# Fitting a nanobody to a NIPSNAP domain-containing protein

The nanobody covers a patch of a NIPSNAP domain-containing protein where helices meet strands and loops. This surface mixes arginine, glutamate and tyrosine side chains with exposed backbone.

Target sequence: MIVDHRVYTIRPTRVADWVALYREKGYPLQERYLGRCLGWYVPVEGRHDQVVHLWAYEDQADRERRRAALYADPDWQAYLAEMKRADLLLTMENRILAPTDFSPVP

Starting nanobody sequence: EVQLVESGGGLVQAGGSLRLSCAASGFTFRIYLMGWYRQAPGKQRVVVASINANGKTKYPDSVKGRFTISRDNAKNTVYLQMNSLKPEDTAVYYCAKESAAKPAEFDHWGQGTQVTVSS

In silico complex, binder last:
Amino acid sequence: MIVDHRVYTIRPTRVADWVALYREKGYPLQERYLGRCLGWYVPVEGRHDQVVHLWAYEDQADRERRRAALYADPDWQAYLAEMKRADLLLTMENRILAPTDFSPVP
Amino acid sequence: EVQLVESGGGLVQAGGSLRLSCAASGFTFRIYLMGWYRQAPGKQRVVVASINANGKTKYPDSVKGRFTISRDNAKNTVYLQMNSLKPEDTAVYYCAKESAAKPAEFDHWGQGTQVTVSS
């Protein structure tokens, strides 16, 4: 099992706008195709211009196949075009993590 | 090797309830879409419930409101609660697993469990 830990930086004051569009049009598609969502968060302290989310997959090949299926969906392409026009996203970072033997099983 | 073992089928009177179980092994259960199909005599196998890794469920109109799919990731088990059963629900019920190769599609089924609803 691997975990994709993702951190997006959004234009200041616009996180709620990004979240609203994602909630309506982005998350339902990711939920259908991607692995297990371990959580979706906004920081209450620190970088208030970010969103944090984690996804579990069997392995890197599983992640690649699931992402390819998502990107082949026309509704996902329409969402990406809308998000591009909204121009809210500044940066995207991710890390691929492996659990330790003492990590709680997600 | 992927294994899906259904249980809980049987004979029930119309209006009754039944709970099916599917014990899963040989894969990382908690990350896959799981489902229930049924096949009535002389008919094609059709989906009657699905539940994704994130707990979202889908049902066709024929069973919506009567059937409930759930999963227990600690036990690697998927369930189908069937209420208000009708003679038309008589079928072999199959547990199904999402394809590793084709996400959101099913490609493995168990051996099935017979459900018979008498009038």
């Amino acid at each position: 099992m691997i975990v994709d830990h993702r951190v997006y930086t959004i234009r200041p004051t616009r996180v709620a706008d990004w979240v609203a569009l994602y909630r309506e049009k982005g998350y339902p598609l990711q939920e259908r195709y991607l692995g297990r969502c371990l959580g979706w968060y906004v920081p209450v302290e620190g970088r208030h211009d970010q969103v944090v989310h984690l996804w579990a997959y069997e392995d890197q090949a599983d992640r690649e196949r699931r992402r390819a299926a998502l990107y082949a969906d026309p509704d996902w392409q329409a969402y990406l075009a809308e998000m591009k026009r909204a121009d809210l996203l500044l940066t995207m970072e991710n890390r691929i993590l492996a659990p330790t033997d003492f990590s709680p099983v997600p | 090797e992927v294994q899906l073992v259904e249980s809980g089928g049987g004979l029930v009177q119309a209006g009754g309830s039944l709970r099916l179980s599917c014990a899963a092994s040989g894969f990382t259960f908690r990350i896959y879409l799981m489902g229930w199909y049924r096949q009535a005599p002389g008919k094609q196998r059709v989906v009657v419930a699905s539940i994704n890794a994130n707990g979202k469920t889908k049902y066709p109109d024929s069973v919506k409101g009567r059937f409930t799919i759930s999963r227990d990731n600690a036990k690697n088990t998927v369930y189908l609660q069937m209420n208000s059963l009708k003679p038309e629900d008589t079928a072999v019920y199959y547990c199904a697993k999402e394809s590793a190769a084709k996400p959101a599609e099913f490609d493995h089924w168990g051996q099935g469990t017979q459900v018979t609803v008498s009038s």

All structures and binding effects here are computed, and none has been tested by experiment. Residues are numbered sequentially along each chain, not by an antibody scheme. Each round makes one swap in a binding loop (CDR1, CDR2 or CDR3) and ranks the variant against the reference, the best design so far.

## Round 1: N54G

Any binding penalty from N54G in CDR2?

Yes, a predicted penalty. Binder Asn54 rests against target Glu31 and Cys37 and hydrogen-bonds to the Cys37 backbone. With glycine, no reliable bound arrangement emerges, perhaps because the amide that anchors the loop is gone. The starting design remains the reference.

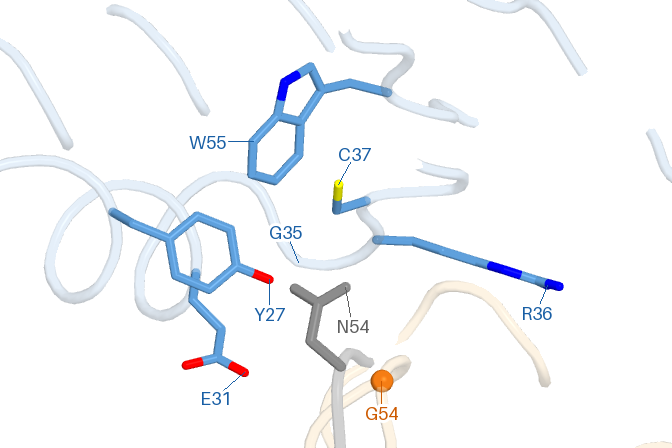
N54G, with the old side chain in gray, the new residue in orange, and target residues including Glu31, Gly35 and Cys37 in blue. Only one of the repeated predictions is pictured each time, with dashes for its possible hydrogen bonds; some don't hold up in repeat predictions, and the text doesn't count them.

## Round 2: N52F

Does binding get worse or better with N52F in CDR2?

Worse, the prediction says. Binder Asn52 hydrogen-bonds to the backbone of target Glu31. A phenyl ring is bulkier and cannot make that bond, which may be why the variant cannot be placed with confidence. Asn52 stays.

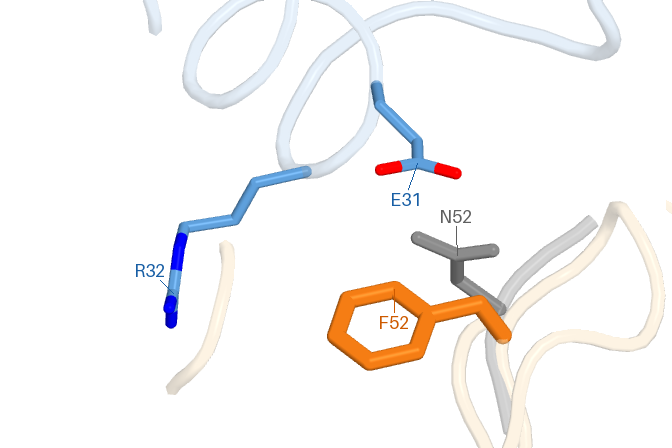
N52F beside target Glu31 and Arg32.

## Round 3: R30Q

True or false: R30Q in CDR1 would cost the binder some binding?

False; it gains predicted binding. Binder Arg30 only grazes target Met1, Arg36, Val105 and Pro106, whereas glutamine lies against Arg36 and hydrogen-bonds to it. A neutral amide plausibly suits this positive neighbor better than another positive charge. This variant becomes the reference.

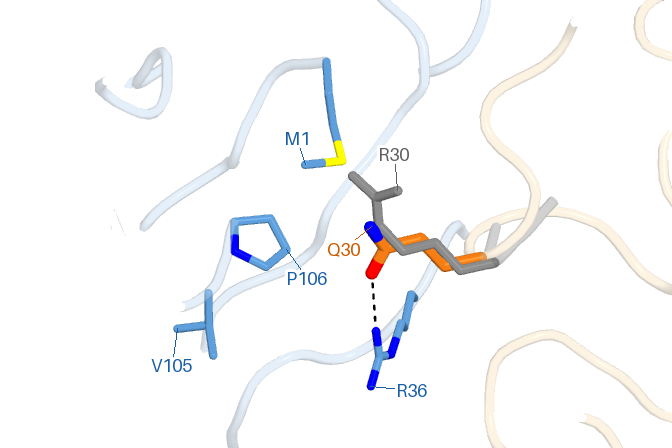
R30Q among target Met1, Arg36, Val105 and Pro106.

## Round 4: Y32D

Any binding penalty from Y32D in CDR1?

None is predicted, and no bonus either. In the new reference, binder Tyr32 only brushes target Glu58, Asp62 and Arg66. Aspartate forms a salt bridge with Arg66, and binder Ile31 gains contact with target Met1.

Losses may offset this: binder Gln30 stops packing against target Arg36, and binder Asn54 loses a hydrogen bond to the target's Gly35 backbone. Tyr32 stays.

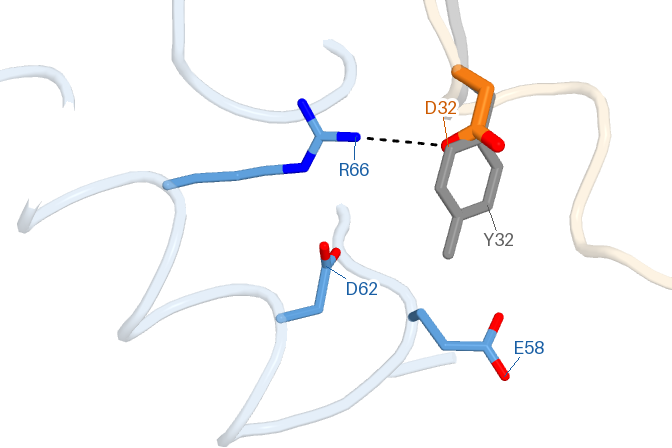
Y32D near target Glu58, Asp62 and Arg66.

## Round 5: Y32L

Is binding worse or better with Y32L?

Worse, as modeled. Of the target residues the tyrosine brushes, leucine keeps only a faint contact with Arg66, and binder Gln30 again loses its packing with target Arg36. Unlike aspartate, leucine offers no salt bridge that might compensate. The swap is dropped.

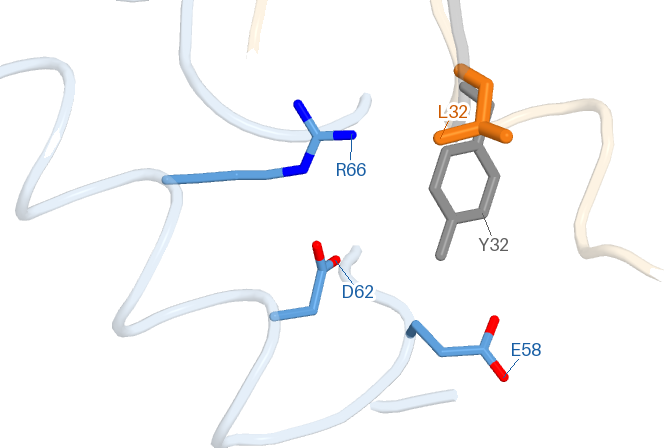
Y32L facing target Glu58, Asp62 and Arg66.

## Round 6: K56N

True or false: K56N in CDR2 would weaken binding?

False; predicted binding is retained. Like binder Lys56, asparagine leans on target Glu31, and it adds a hydrogen bond there. Binder Asn52 also gains a hydrogen bond to Glu31, and binder Pro103 meets target Arg65. These additions bring no clear advantage, so Lys56 stays.

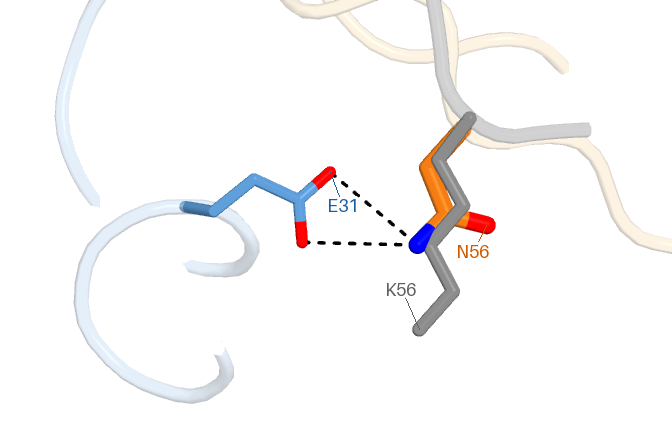
K56N next to target Glu31.

## Round 7: N54R

Any binding penalty from N54R in CDR2?

Yes, a large one is predicted. In this reference, binder Asn54 touches target Glu31 and hydrogen-bonds to the backbone of target Gly35 and Cys37. The variant finds no dependable placement, possibly because arginine is too long to reproduce those bonds. Asn54 is kept.

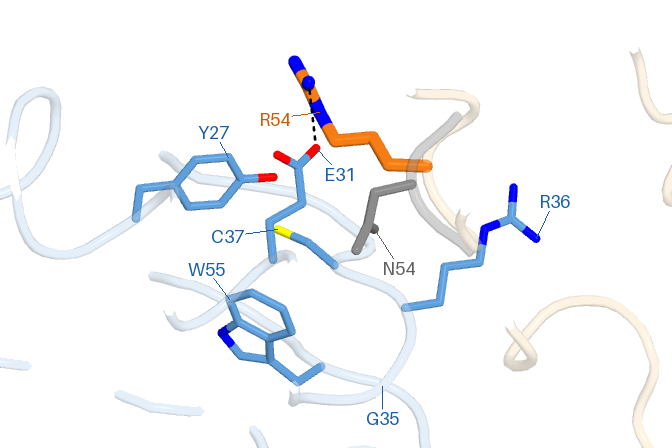
N54R near target Glu31, Gly35 and Cys37.

## Round 8: Y32I

Does Y32I in CDR1 make binding worse or better?

Worse, by prediction. The light contacts of binder Tyr32 dwindle to a glancing one with target Arg66, and binder Gln30 no longer nestles against target Arg36. This echoes leucine, suggesting that an aliphatic side chain offers little beside these charged residues. The reference stands.

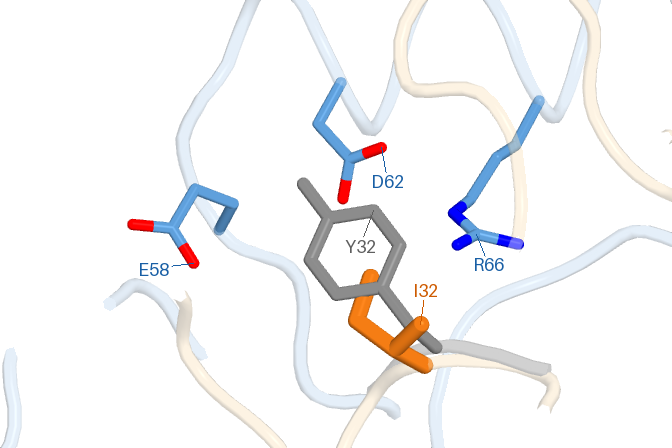
Y32I alongside target Glu58, Asp62 and Arg66.

## Round 9: A104I

True or false: A104I in CDR3 would cost some binding?

False; modeled binding improves. Binder Ala104 has no consistent target contact in the reference, while isoleucine reaches target Arg32 and Tyr33. Its larger hydrophobic side chain probably fits against the arginine's carbon stem and the tyrosine ring. A104I joins R30Q in the reference.

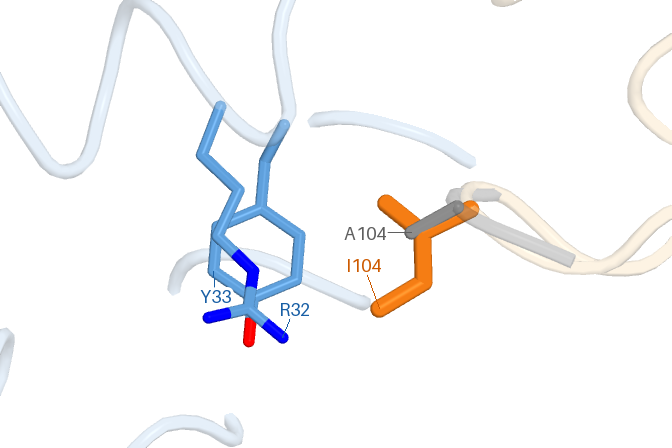
A104I beside target Arg32 and Tyr33.

## Round 10: A53F

Any binding penalty from A53F in CDR2?

Yes, a heavy predicted penalty. Binder Ala53 sets its methyl group against target Arg36, but the phenylalanine variant has no convincing bound position. There may be too little room for a ring. Ala53 stays.

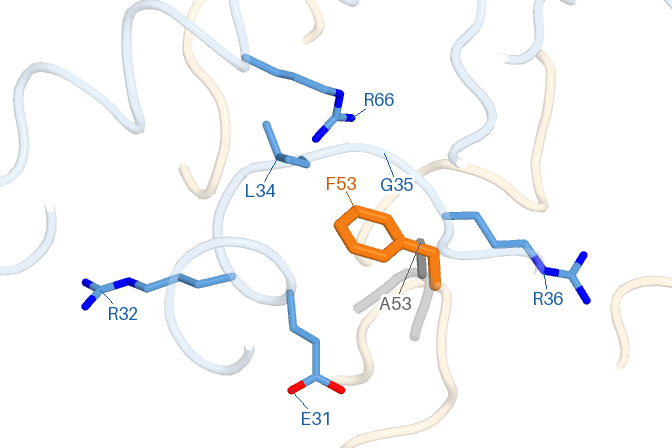
A53F near target Glu31, Gly35 and Arg36.

## Round 11: A53M

Does binding get worse or better with A53M?

Far worse, according to the prediction. Methionine keeps alanine's contact with target Arg36 and adds target Gly35, but packing is lost between binder Gln30 and target Arg36, and between binder Ile31 and target Ala56. As with phenylalanine, bulk seems to disturb the fit. The swap is set aside.

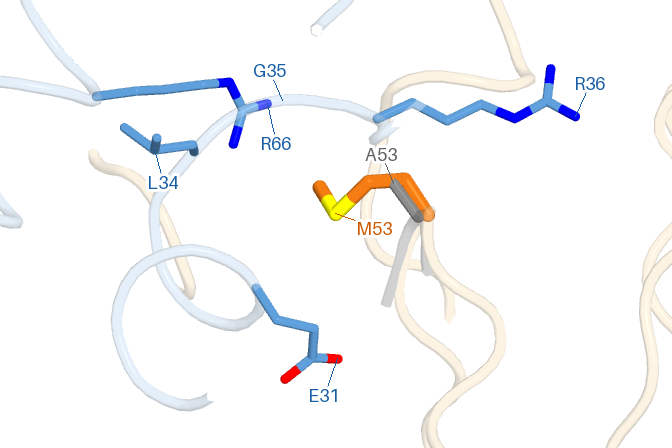
A53M with target Leu34, Gly35 and Arg36.

## Round 12: P103K

True or false: P103K in CDR3 would weaken binding?

True; predicted binding falls sharply. Binder Pro103 sits on a target helix at Arg65, Arg66 and Ala69, whereas the lysine variant's placement is uncertain. Lysine may both loosen the loop and repel the arginines. Pro103 is kept.

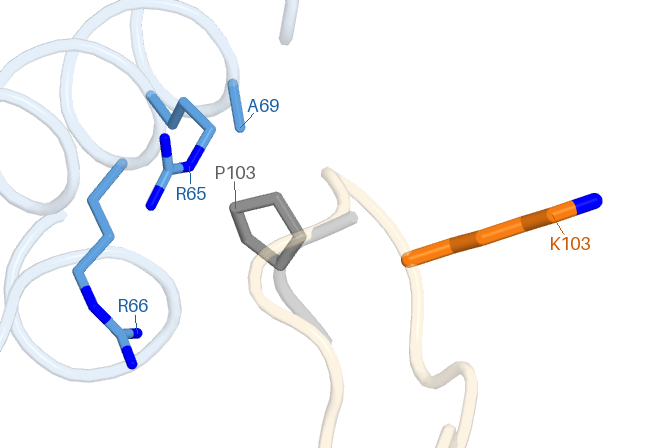
P103K, laid onto the earlier design's pose, beside target Arg65, Arg66 and Ala69.

## Round 13: K58E

Any binding penalty from K58E in CDR2?

None is computed, nor any bonus. Binder Lys58 lies near target Arg32, another positive charge. Glutamate removes that pairing but hardly contacts the arginine, which may be why reversing the charge matters so little. Lys58 stays.

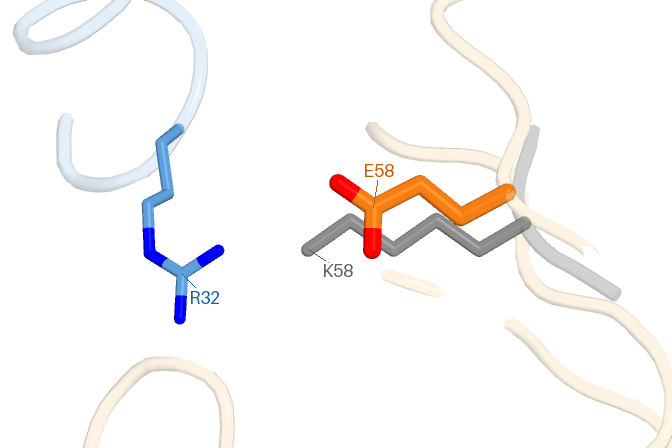
K58E near target Arg32.

## Round 14: N54G

With Gln30 and Ile104 now in the binder, does N54G make binding worse or better?

Worse again, as modeled. Binder Asn54 hydrogen-bonds to the backbone of target Glu31, Gly35 and Cys37, while glycine holds no lasting contact.

Binder Lys56 gains a salt bridge with target Glu31, but CDR1 loses a hydrogen bond from Thr28 to target Glu58, along with packing against target Arg36 and Ala56. The asparagine may therefore help seat both loops, and it stays.

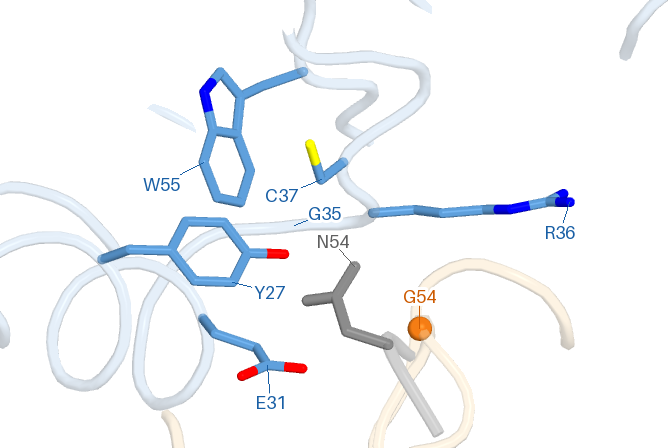
N54G among target Glu31, Gly35, Arg36 and Cys37.

## Round 15: I31V

True or false: I31V in CDR1 would cost some binding?

False; it gains computed binding. Like binder Ile31, valine fits against target Ala56, Tyr57 and Glu58, and its backbone hydrogen-bonds to target Arg66. Binder Thr28 and Tyr32 gain packing with target Met1 and Glu58, respectively, while binder Ala100 loses its backbone hydrogen bond to target Arg65.

The smaller side chain may let CDR1 settle closer. I31V enters the reference.

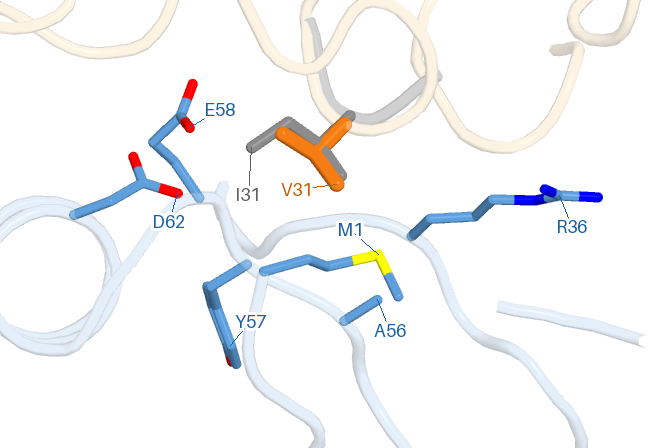
I31V beside target Ala56, Tyr57 and Glu58.

## Round 16: N54R

Any binding penalty from N54R in this updated reference?

Yes, again a large predicted one. Arginine forms a salt bridge with target Glu31 but gives up asparagine's bonds to the target backbone. Target Glu31 also loses its backbone bond with binder Asn52 and its packing with binder Lys56.

Binder Ala100 regains its bond to target Arg65, yet neither gain appears to replace the close fit of CDR2. Asn54 remains.

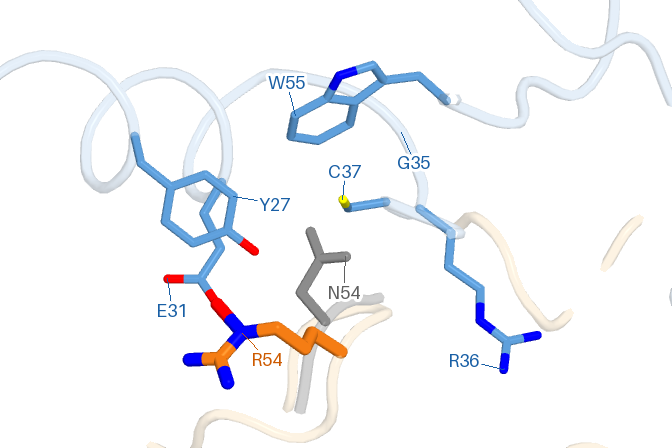
N54R among target Glu31, Gly35, Arg36 and Cys37.

## Round 17: I104Y

Is binding worse or better with I104Y in CDR3?

It is expected to be worse. Binder Ile104 rests on target Arg32 and Tyr33. Tyrosine keeps Tyr33, hydrogen-bonds to its backbone, and trades Arg32 for target Ala69. Binder Asn54 and Ala100 gain contacts with target Arg36 and Arg65, respectively.

However, binder Pro103 loses target Ala69, and the backbones of binder Thr28 and Val31 lose their bonds to target Glu58 and Arg66. The ring may shift how the nanobody sits. Ile104 stays.

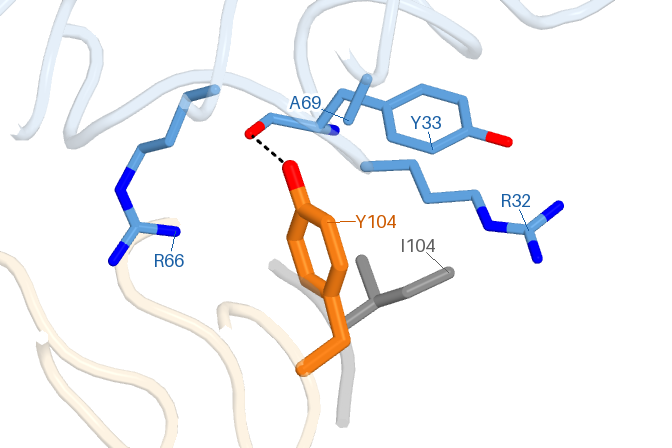
I104Y near target Arg32, Tyr33, Arg66 and Ala69.

## Round 18: Q30R

True or false: Q30R, which restores the starting residue in CDR1, would cost some binding?

True, predicted binding drops. Arginine keeps the packing with target Arg36 and Pro106, but exchanges glutamine's hydrogen bond to Arg36 for one to the Pro106 backbone. Although the backbone of binder Ala53 gains a bond to target Arg36, repulsion between the arginines may outweigh it. Gln30 is kept.

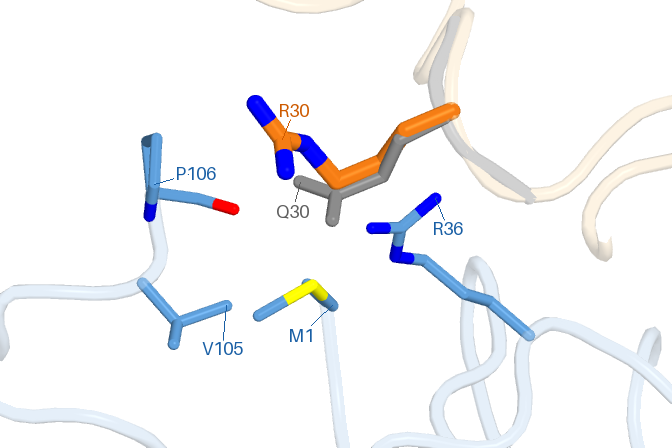
Q30R among target Met1, Arg36, Val105 and Pro106.

## Round 19: T28I

Any binding penalty from T28I in CDR1?

None in the prediction, and no bonus either. Binder Thr28 touches target Met1 and hydrogen-bonds to target Glu58 through both side chain and backbone. Isoleucine simply lies against Glu58, while binder Gln30 takes up contact with Met1. The new packing may balance the lost bonds. Thr28 stays.

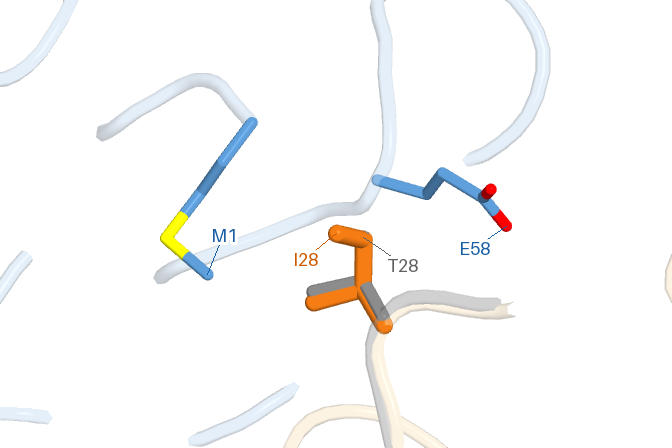
T28I beside target Met1 and Glu58.

## What this target wants from a binder

The best design carries R30Q, I31V and A104I. Its predicted binding is far better than that of the start, and its interface is modeled with moderate confidence.

Final nanobody sequence: EVQLVESGGGLVQAGGSLRLSCAASGFTFQVYLMGWYRQAPGKQRVVVASINANGKTKYPDSVKGRFTISRDNAKNTVYLQMNSLKPEDTAVYYCAKESAAKPIEFDHWGQGTQVTVSS

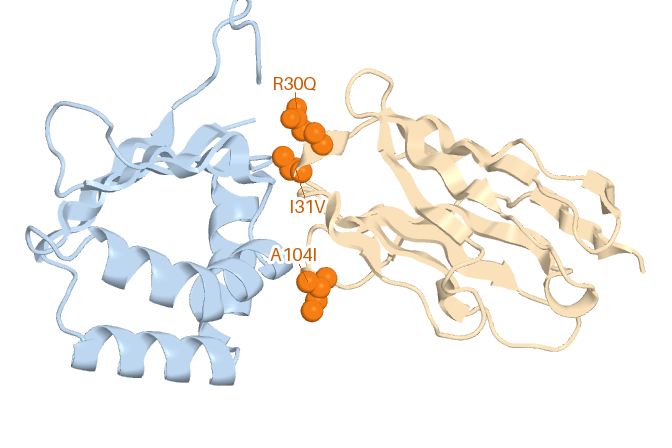
The final complex, with the target in pale blue, the binder in pale orange and the side chains that differ from the start as orange spheres.

In CDR1, the predictions favor a neutral amide at position 30 against target Arg36, and a compact hydrophobic valine at 31 against target Ala56, Tyr57 and Glu58. Position 32 accepts tyrosine or aspartate but fares worse with leucine or isoleucine, while 28 takes threonine or isoleucine.

In CDR2, they favor asparagines at 52 and 54 bonding to the target backbone, with a small alanine between them. Positions 56 and 58 tolerate the swaps tried.

In CDR3, they favor proline at 103 on the target helix and isoleucine at 104 against target Arg32 and Tyr33. Binder Glu98 forms a salt bridge with target Arg66, though no swap tests its value.

The predictions argue against bulky side chains at binder positions 52 to 54, glycine at 54, positive charge at 30 or 103, and tyrosine at 104. On this surface, they favor a new contact only when the surrounding fit largely survives it.